# Designing a nanobody against the EPSIN 1 ENTH domain

A glutamate on a helix of the target met two binder loops at once, accepting a hydrogen bond from one and forming a salt bridge with the other. The target was the ENTH domain of clathrin interactor EPSIN 1 from Arabidopsis thaliana, and the binder was a nanobody. All structures and binding effects here were computed, not measured.

Target sequence: LKVLKVPEMEQKVLDATDNEPWGPHGTALAEIAQATKKFSECQMVMSVLWTRLSETGKDWRYVYKALAVIDYLISNGSERAVDEIIEHTYQISSLTSFEYVEPNGKDVGINVRKKAENIVALLNNKEKISEIR

Starting nanobody: QVQLVESGGGLVQPGGSLRLSCAASGFTFRKGVMTWVRQAPGKGPEWIATIYPDGFTLYADSTKGRFTISRDNAKNTLYLQMTSLKPEDTALYYCARVRLPSRSSRLIDYRGPGTQVTVSS

Predicted structure:
């Protein structure tokens, strides 16, 4: 894949929203948040995140980690990023119904549902958004 | 079954224009991250452009300003408008769906057979 020359910030967002069982490093989150201060980089960051949110089933960690990055951006991203996240509240809200049960019977989809619920609650409360920023 | 079929290639003089099309089927096209890649004889694959489901586009430096990627989600079709063509643009052009996997750079999980573009006097 290195033969395909792609922007470094796109790769960083992809790496932050991967299928590993642990979340993204704080350094990666800070870099992504800083990138949202430039219009074109913000567009790229957000486009990758919205794309990750469309994953389903066994790929639930991509969705969960995209929500984790979104949550971080509400606190630490540019005002433009926060405004775009607010505009996508409906997409995030649809994830409160996310379903995936592992073959062993464990409901891992609850991780996505709970994260989405917390983010939607925050997005509907502008006073709290100001408080945590 | 995922299918990607390119068309629109051909022989064109330097400075000319072509519009490549890619008909997609077997997956939810409007959710796909789509890309154009080209491969000249004896060279490795070269990324040209990527378009996200929301319409955001990225271009390689070599073709920026001359090539435009676009999509029509209603027609399940990906496009590449090429202008100011140069002999160096001679290659087999592929459309491809990108899988955005964990840990590493994007992966192409499906591609078409390609359409030949030849830029020659």
């Amino acid at each position: 894949l290195k033969v395909l020359k792609v922007p470094e910030m796109e790769q960083k967002v992809l790496d932050a929203t991967d299928n590993e069982p642990w979340g993204p490093h704080g350094t990666a989150l800070a870099e992504i948040a800083q990138a949202t201060k430039k219009f074109s980089e913000c567009q790229m960051v957000m486009s990758v995140l919205w794309t990750r949110l469309s994953e389903t089933g066994k790929d639930w960690r991509y969705v969960y980690k995209a929500l984790a990055v979104i949550d971080y951006l509400i606190s630490n991203g540019s005002e433009r990023a926060v405004d775009e996240i607010i505009e996508h509240t409906y997409q995030i809200s649809s994830l409160t119904s996310f379903e995936y049960v592992e073959p062993n019977g464990k409901d891992v989809g609850i991780n996505v549902r709970k994260k989405a619920e917390n983010i939607v609650a925050l997005l509907n409360n502008k006073e709290k958004i100001s408080e945590i920023r | 079954q995922v299918q990607l079929v390119e068309s629109g290639g051909g022989l064109v003089q330097p400075g000319g224009s072509l519009r490549l099309s890619c008909a997609a089927s077997g997956f939810t096209f409007r959710k796909g991250v789509m890309t154009w890649v080209r491969q000249a004889p004896g060279k490795g694959p070269e990324w040209i452009a990527t378009i996200y489901p929301d319409g955001f586009t990225l271009y390689a430096d070599s073709t920026k300003g001359r090539f435009t990627i676009s999509r029509d989600n209603a027609k399940n079709t990906l496009y590449l408008q090429m202008t100011s063509l140069k002999p160096e643009d001679t290659a087999l052009y592929y459309c491809a769906r990108v899988r955005l996997p964990s840990r590493s750079s994007r992966l192409i999980d499906y591609r078409g057979p390609g359409t030949q573009v030849t830029v020659s006097s």

Numbering is sequential along each chain, with no antibody scheme, making that glutamate Glu10. Of the nanobody's binding loops (CDRs), CDR2 covered target residues from Gln43 to Thr51, while CDR3 reached the N-terminal segment and several acidic residues.

Step 1. Ser102→Arg replaced a CDR3 serine that rested against target Asp18. The mutation was predicted to hurt binding, and the starting design remained the running best. The arginine reached target Tyr62 and formed a salt bridge with Glu20. Binder Arg103 had already paired with that glutamate, so a second positive charge may have had little to offer.

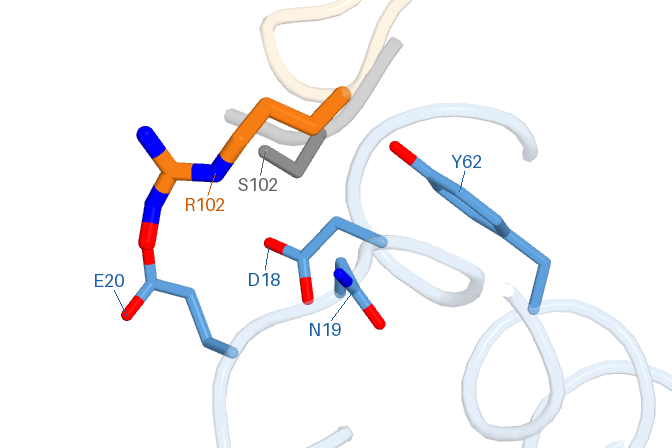
Ser102→Arg, with the old side chain in gray, the new one in orange, and target Asp18, Asn19, Glu20 and Tyr62 in blue. These views use one predicted model apiece and draw its polar contacts as dashes; a bond that most other predictions lack is treated as absent in the text.

Step 2. Ser105→Gly and Ile108→Leu came together in CDR3, where the serine had grazed target Gln11 and the isoleucine target Leu1. Predicted binding improved slightly, and both were carried forward. The backbone of Gly105 hydrogen-bonded to target Gln11, Leu108 brushed the N-terminal residues, and binder Arg106 gained a backbone bond with target Leu4. The loop may have settled closer, but this step could not separate the two mutations.

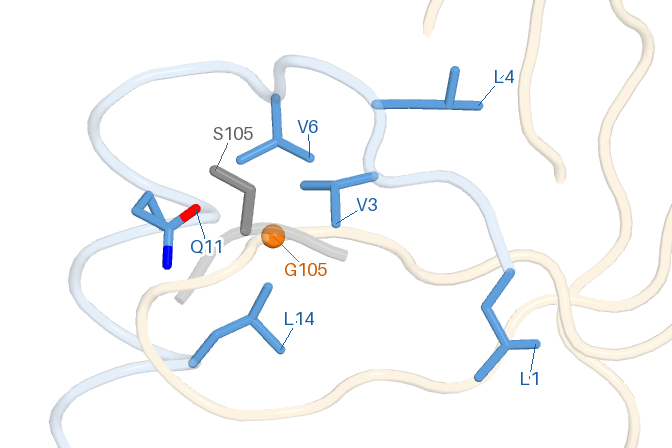
Ser105→Gly beside target Val3, Leu4, Val6, Gln11 and Leu14.

Step 3. Val33→Leu enlarged a CDR1 residue that only just reached target Thr51. Binding was expected to persist about unchanged, and valine stayed. The leucine found no lasting partner, suggesting that its extra bulk lay outside the interface.

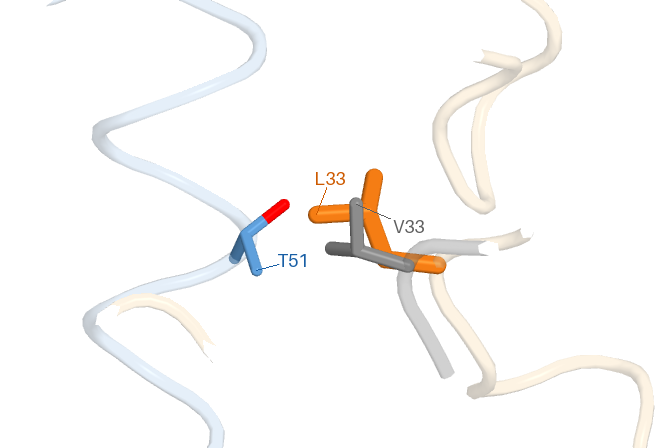
Val33→Leu near target Thr51.

Step 4. Gly105→Thr added a side chain where the binder's backbone bonded to target Gln11. This hurt predicted binding and was dropped. Threonine leaned on target Val6, but the Gln11 bond disappeared, as did binder Leu100's contact with target Leu14. A side chain branched next to the backbone probably restricted the loop's shape.

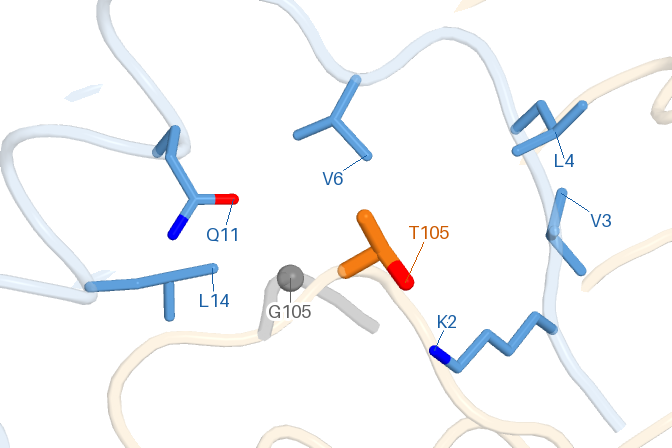
Gly105→Thr among target Val3, Val6, Gln11 and Leu14.

Step 5. Arg106→Tyr replaced a CDR3 residue that formed a salt bridge with target Glu10, touched Val6 and bonded to the Leu4 backbone. Modelled binding improved slightly, giving a new running best. Tyrosine lay against all three and hydrogen-bonded to Glu10, which binder Leu58 now touched too. Its ring and hydroxyl plausibly suited a spot where nonpolar side chains bordered a carboxylate.

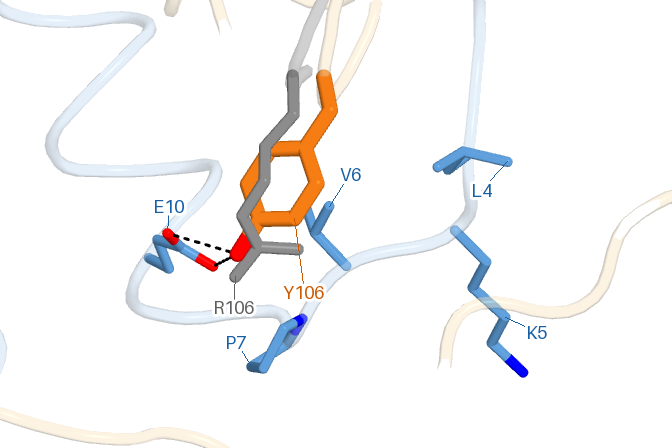
Arg106→Tyr with target Leu4, Val6, Pro7 and Glu10.

Step 6. Ser102→Arg and Leu107→Gly altered the serine against target Asp18 and a CDR3 leucine that skimmed target Lys2. Binding was expected to hold about level, and neither was kept. Arg102 again paired with target Glu20, while Gly107 made only glancing contacts. Framework residues Val37 and Trp47 gained packing on target Val3, perhaps offsetting losses such as binder Tyr52's contact with target Thr51.

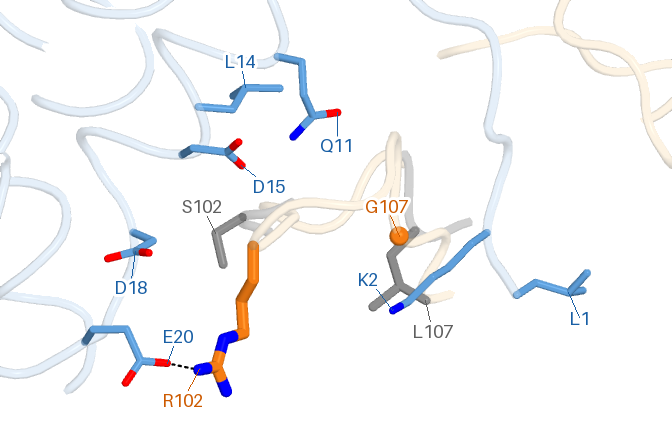
Ser102→Arg and Leu107→Gly with target Leu1, Lys2, Asp18 and Glu20.

Step 7. Leu100→Ile reshaped a CDR3 residue that sat on target Leu14 and bonded through its backbone to Arg52. The mutation was predicted to be neutral, so leucine remained. Isoleucine met target Arg52, Glu55 and Tyr62, with its backbone bond moving to Tyr62, while binder Pro101 took over the Leu14 contact. One arrangement seemed to substitute for the other.

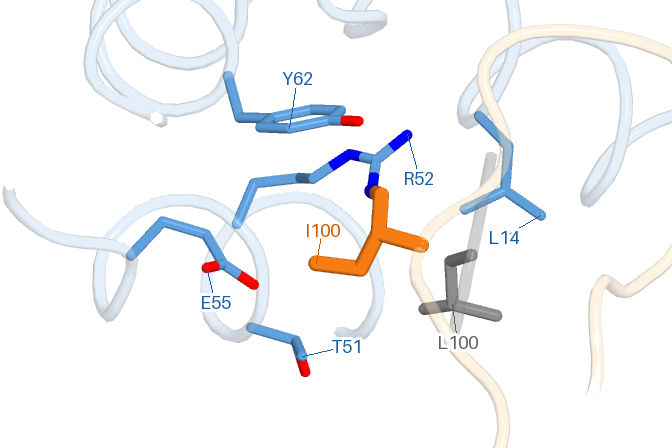
Leu100→Ile among target Leu14, Arg52, Glu55 and Tyr62.

Step 8. Ser104→Trp put a large aromatic group where a CDR3 serine touched target Val3. Computed binding was slightly compromised, and the mutation was set aside. Tryptophan still packed only against Val3, so its bulk apparently brought little useful burial.

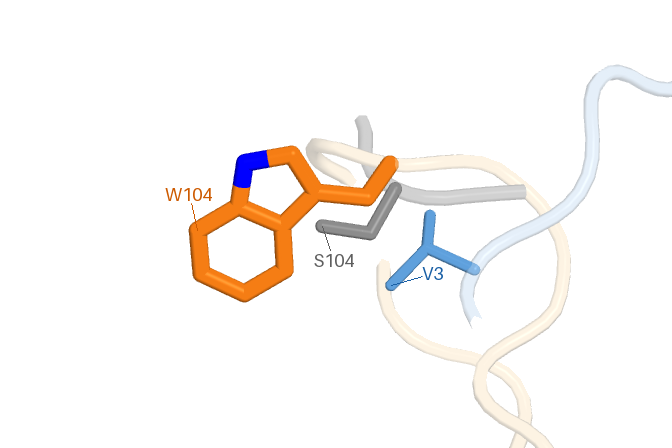
Ser104→Trp beside target Val3.

Step 9. Pro101→Gly removed a rigid CDR3 residue in faint contact with target Gln11, Leu14 and Arg52. Binding was expected to strengthen, and this design became the running best. Glycine itself hardly met the target, but neighbouring Leu100 gained packing on target Thr51, while binder Ser102 left target Asp18. Freeing the backbone from proline's ring may have let the loop seat better.

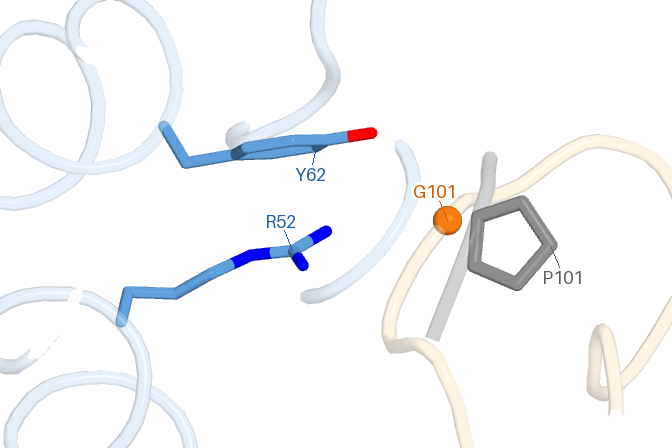
Pro101→Gly near target Arg52 and Tyr62.

Step 10. Arg99→Asp reversed a CDR3 charge that formed salt bridges with target Glu55 and Asp59 while lying close to the positive Lys58. The mutation was modelled as neutral for binding and was not kept. Aspartate held no stable contact. Relief of the repulsion from Lys58 might have balanced the lost bridges, but the contacts did not settle this.

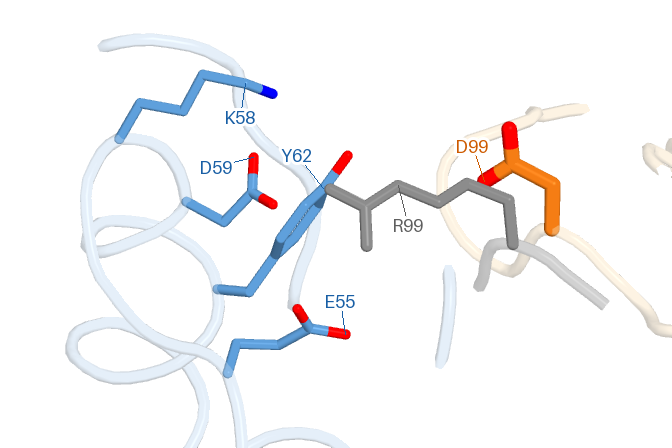
Arg99→Asp with target Glu55, Lys58 and Asp59.

Step 11. Pro53→Ser changed a CDR2 proline at the fringe of target Thr51. Predicted binding was essentially untouched, and proline stayed. Serine had no persistent contact, suggesting that this side chain contributed little directly.

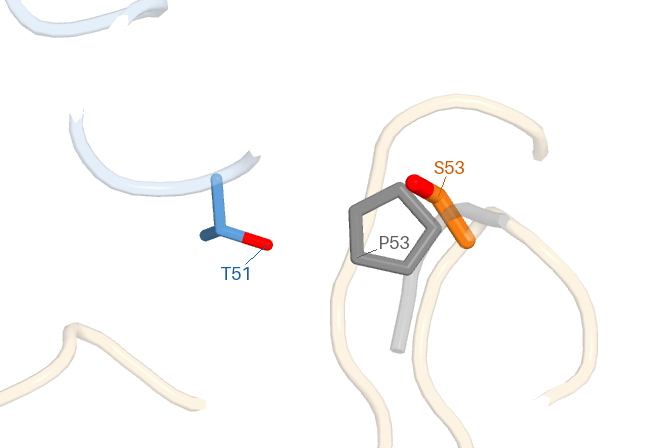
Pro53→Ser near target Thr51.

Step 12. Tyr106→Arg removed the ring that covered target Val6 and hydrogen-bonded to Glu10. Binding was expected to weaken, so tyrosine was retained. Arginine kept the backbone bond to target Val3 and restored the Glu10 salt bridge, but binder Trp47 lost target Pro7, and binder Leu58 lost target Glu10 and Met44. The ring probably helped organize the surrounding packing.

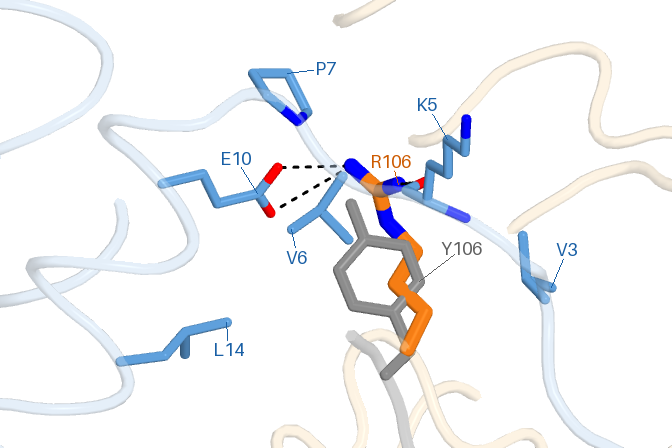
Tyr106→Arg with target Val3, Val6, Pro7 and Glu10.

Step 13. Arg99→Lys preserved the positive charge that paired with target Glu55 and Asp59. The mutation hurt computed binding and was discarded. Lysine bridged only to Asp59, and binder Leu58 and Leu108 also lost contacts. Since aspartate had given up both bridges without a predicted penalty, the missing bridge alone was a poor explanation.

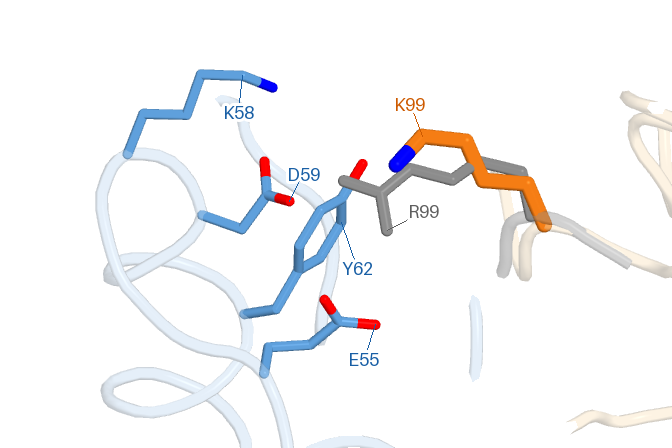
Arg99→Lys beside target Glu55, Lys58 and Asp59.

Step 14. Tyr106→Ser kept a hydroxyl but deleted the ring lying on target Val6 and Glu10. Modelled binding was compromised, and the running best stood. Serine made only marginal contacts, and binder Tyr52 and Leu58 both lost their packing against Glu10. A hydroxyl seemed insufficient without the ring's reach and surface.

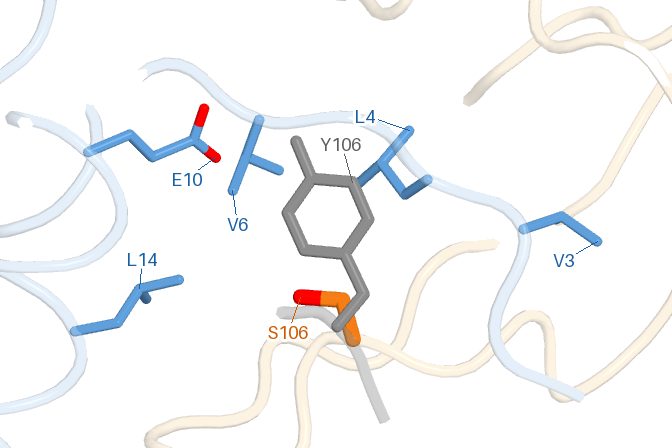
Tyr106→Ser among target Val3, Leu4, Val6 and Glu10.

Step 15. Arg99→Phe exchanged the partner of target Glu55 and Asp59 for a nonpolar ring. Binding was predicted to weaken, and arginine stayed. Phenylalanine found no firm contact in this charged patch, and binder Leu100 came away from target Leu14 and Thr51. That disturbance next door may have mattered more than the lost charge.

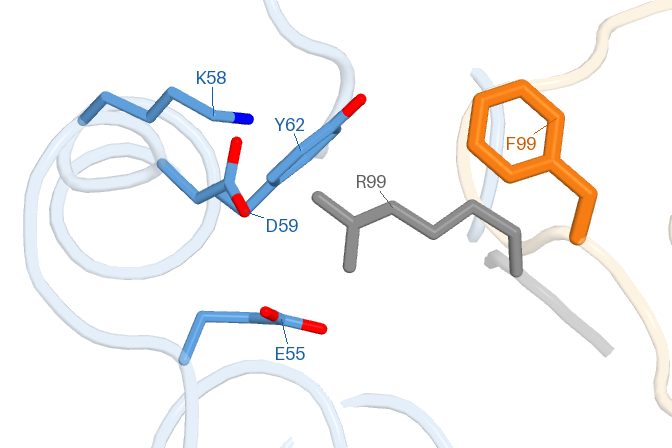
Arg99→Phe near target Glu55, Lys58, Asp59 and Tyr62.

Step 16. Leu108→Glu introduced a charge where leucine packed against target Leu1 and Val3 and bonded to the Leu1 backbone. Computed binding was about the same, and leucine was kept. Glutamate moved both its packing and its backbone bond to target Lys2, whose positive charge may have made the exchange tolerable.

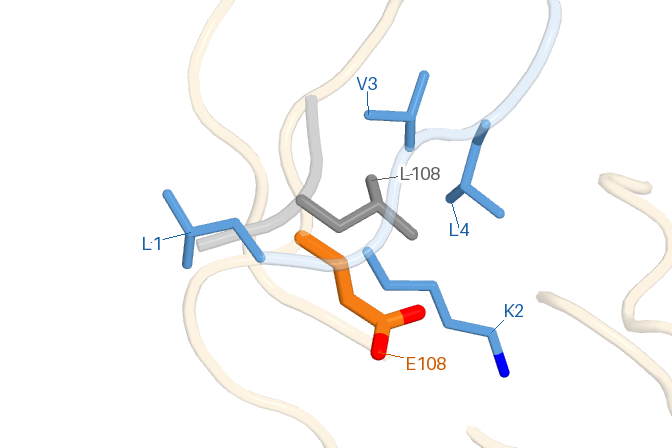
Leu108→Glu along target Leu1, Lys2, Val3 and Leu4.

Step 17. Gly105→Val placed a branched, nonpolar side chain at the position whose backbone bonded to target Gln11. The mutation was predicted to hurt binding severely and was rejected. Valine pressed against target Val3 and Leu4, but the position lost its Gln11 bond, and binder Leu108 lost its backbone bond to target Leu1. As with threonine, added packing apparently could not repay a distorted loop.

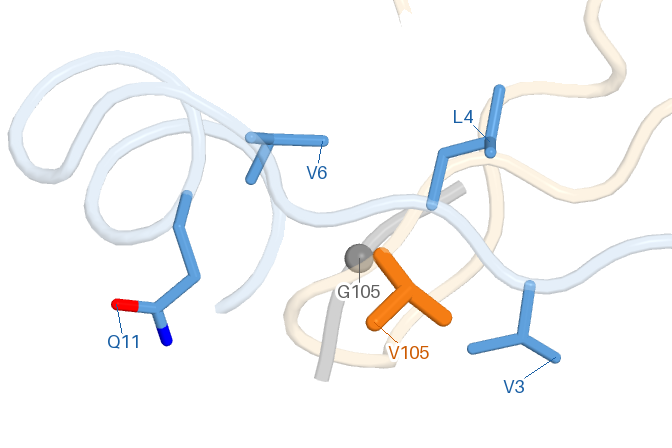
Gly105→Val with target Val3, Leu4, Val6 and Gln11.

Step 18. Leu108→Ile restored the starting residue where leucine lay on target Leu1 and Val3. Binding was expected to weaken, so leucine stayed. Isoleucine touched target Lys2 and Leu4, and its backbone bond shifted to Lys2. Glutamate had tolerated a similar shift, so isoleucine's branching near the backbone, or its lack of a compensating charge, may have been responsible.

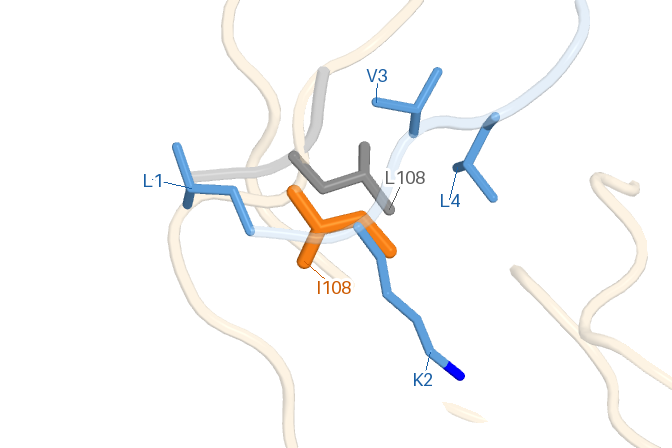
Leu108→Ile along target Leu1, Lys2, Val3 and Leu4.

The best design overall carried Pro101→Gly, Ser105→Gly, Arg106→Tyr and Ile108→Leu. Its predicted binding was far better than the starting nanobody's, although confidence in the modelled interface was only moderate.

Final nanobody: QVQLVESGGGLVQPGGSLRLSCAASGFTFRKGVMTWVRQAPGKGPEWIATIYPDGFTLYADSTKGRFTISRDNAKNTLYLQMTSLKPEDTALYYCARVRLGSRSGYLLDYRGPGTQVTVSS

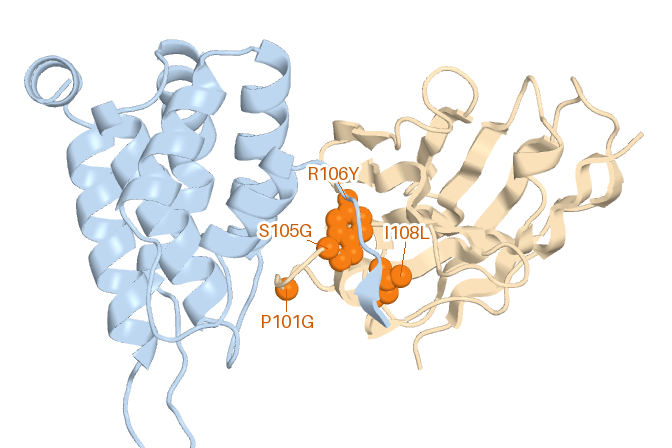
The whole final complex, with the target in pale blue, the binder in pale orange, and side chains that differ from the start as orange spheres.

The predictions favored surrounding target Glu10 with aromatic hydrogen-bond donors, binder Tyr52 and Tyr106, supported by Leu58. They also favored nonpolar packing along the target's N-terminal segment from Val37, Trp47, Tyr94 and Leu108, with backbone pairing at binder positions 106 and 108. Elsewhere, binder Leu100 covered target Leu14 and Thr51, binder Arg103 paired with target Asp18, and binder Asp54 and Phe56 engaged the helix around target Ser47. Of these binder positions, only 100, 106 and 108 were tested by mutation.

Within CDR3, the predictions favored glycine at 101 and 105, tyrosine at 106, and leucine over isoleucine at 108, where glutamate was also tolerated. They argued against branched side chains at 105, lysine or phenylalanine at 99, arginine alone at 102 and, mildly, tryptophan at 104. On this surface, loop fit and packing appeared to count for more than additional salt bridges.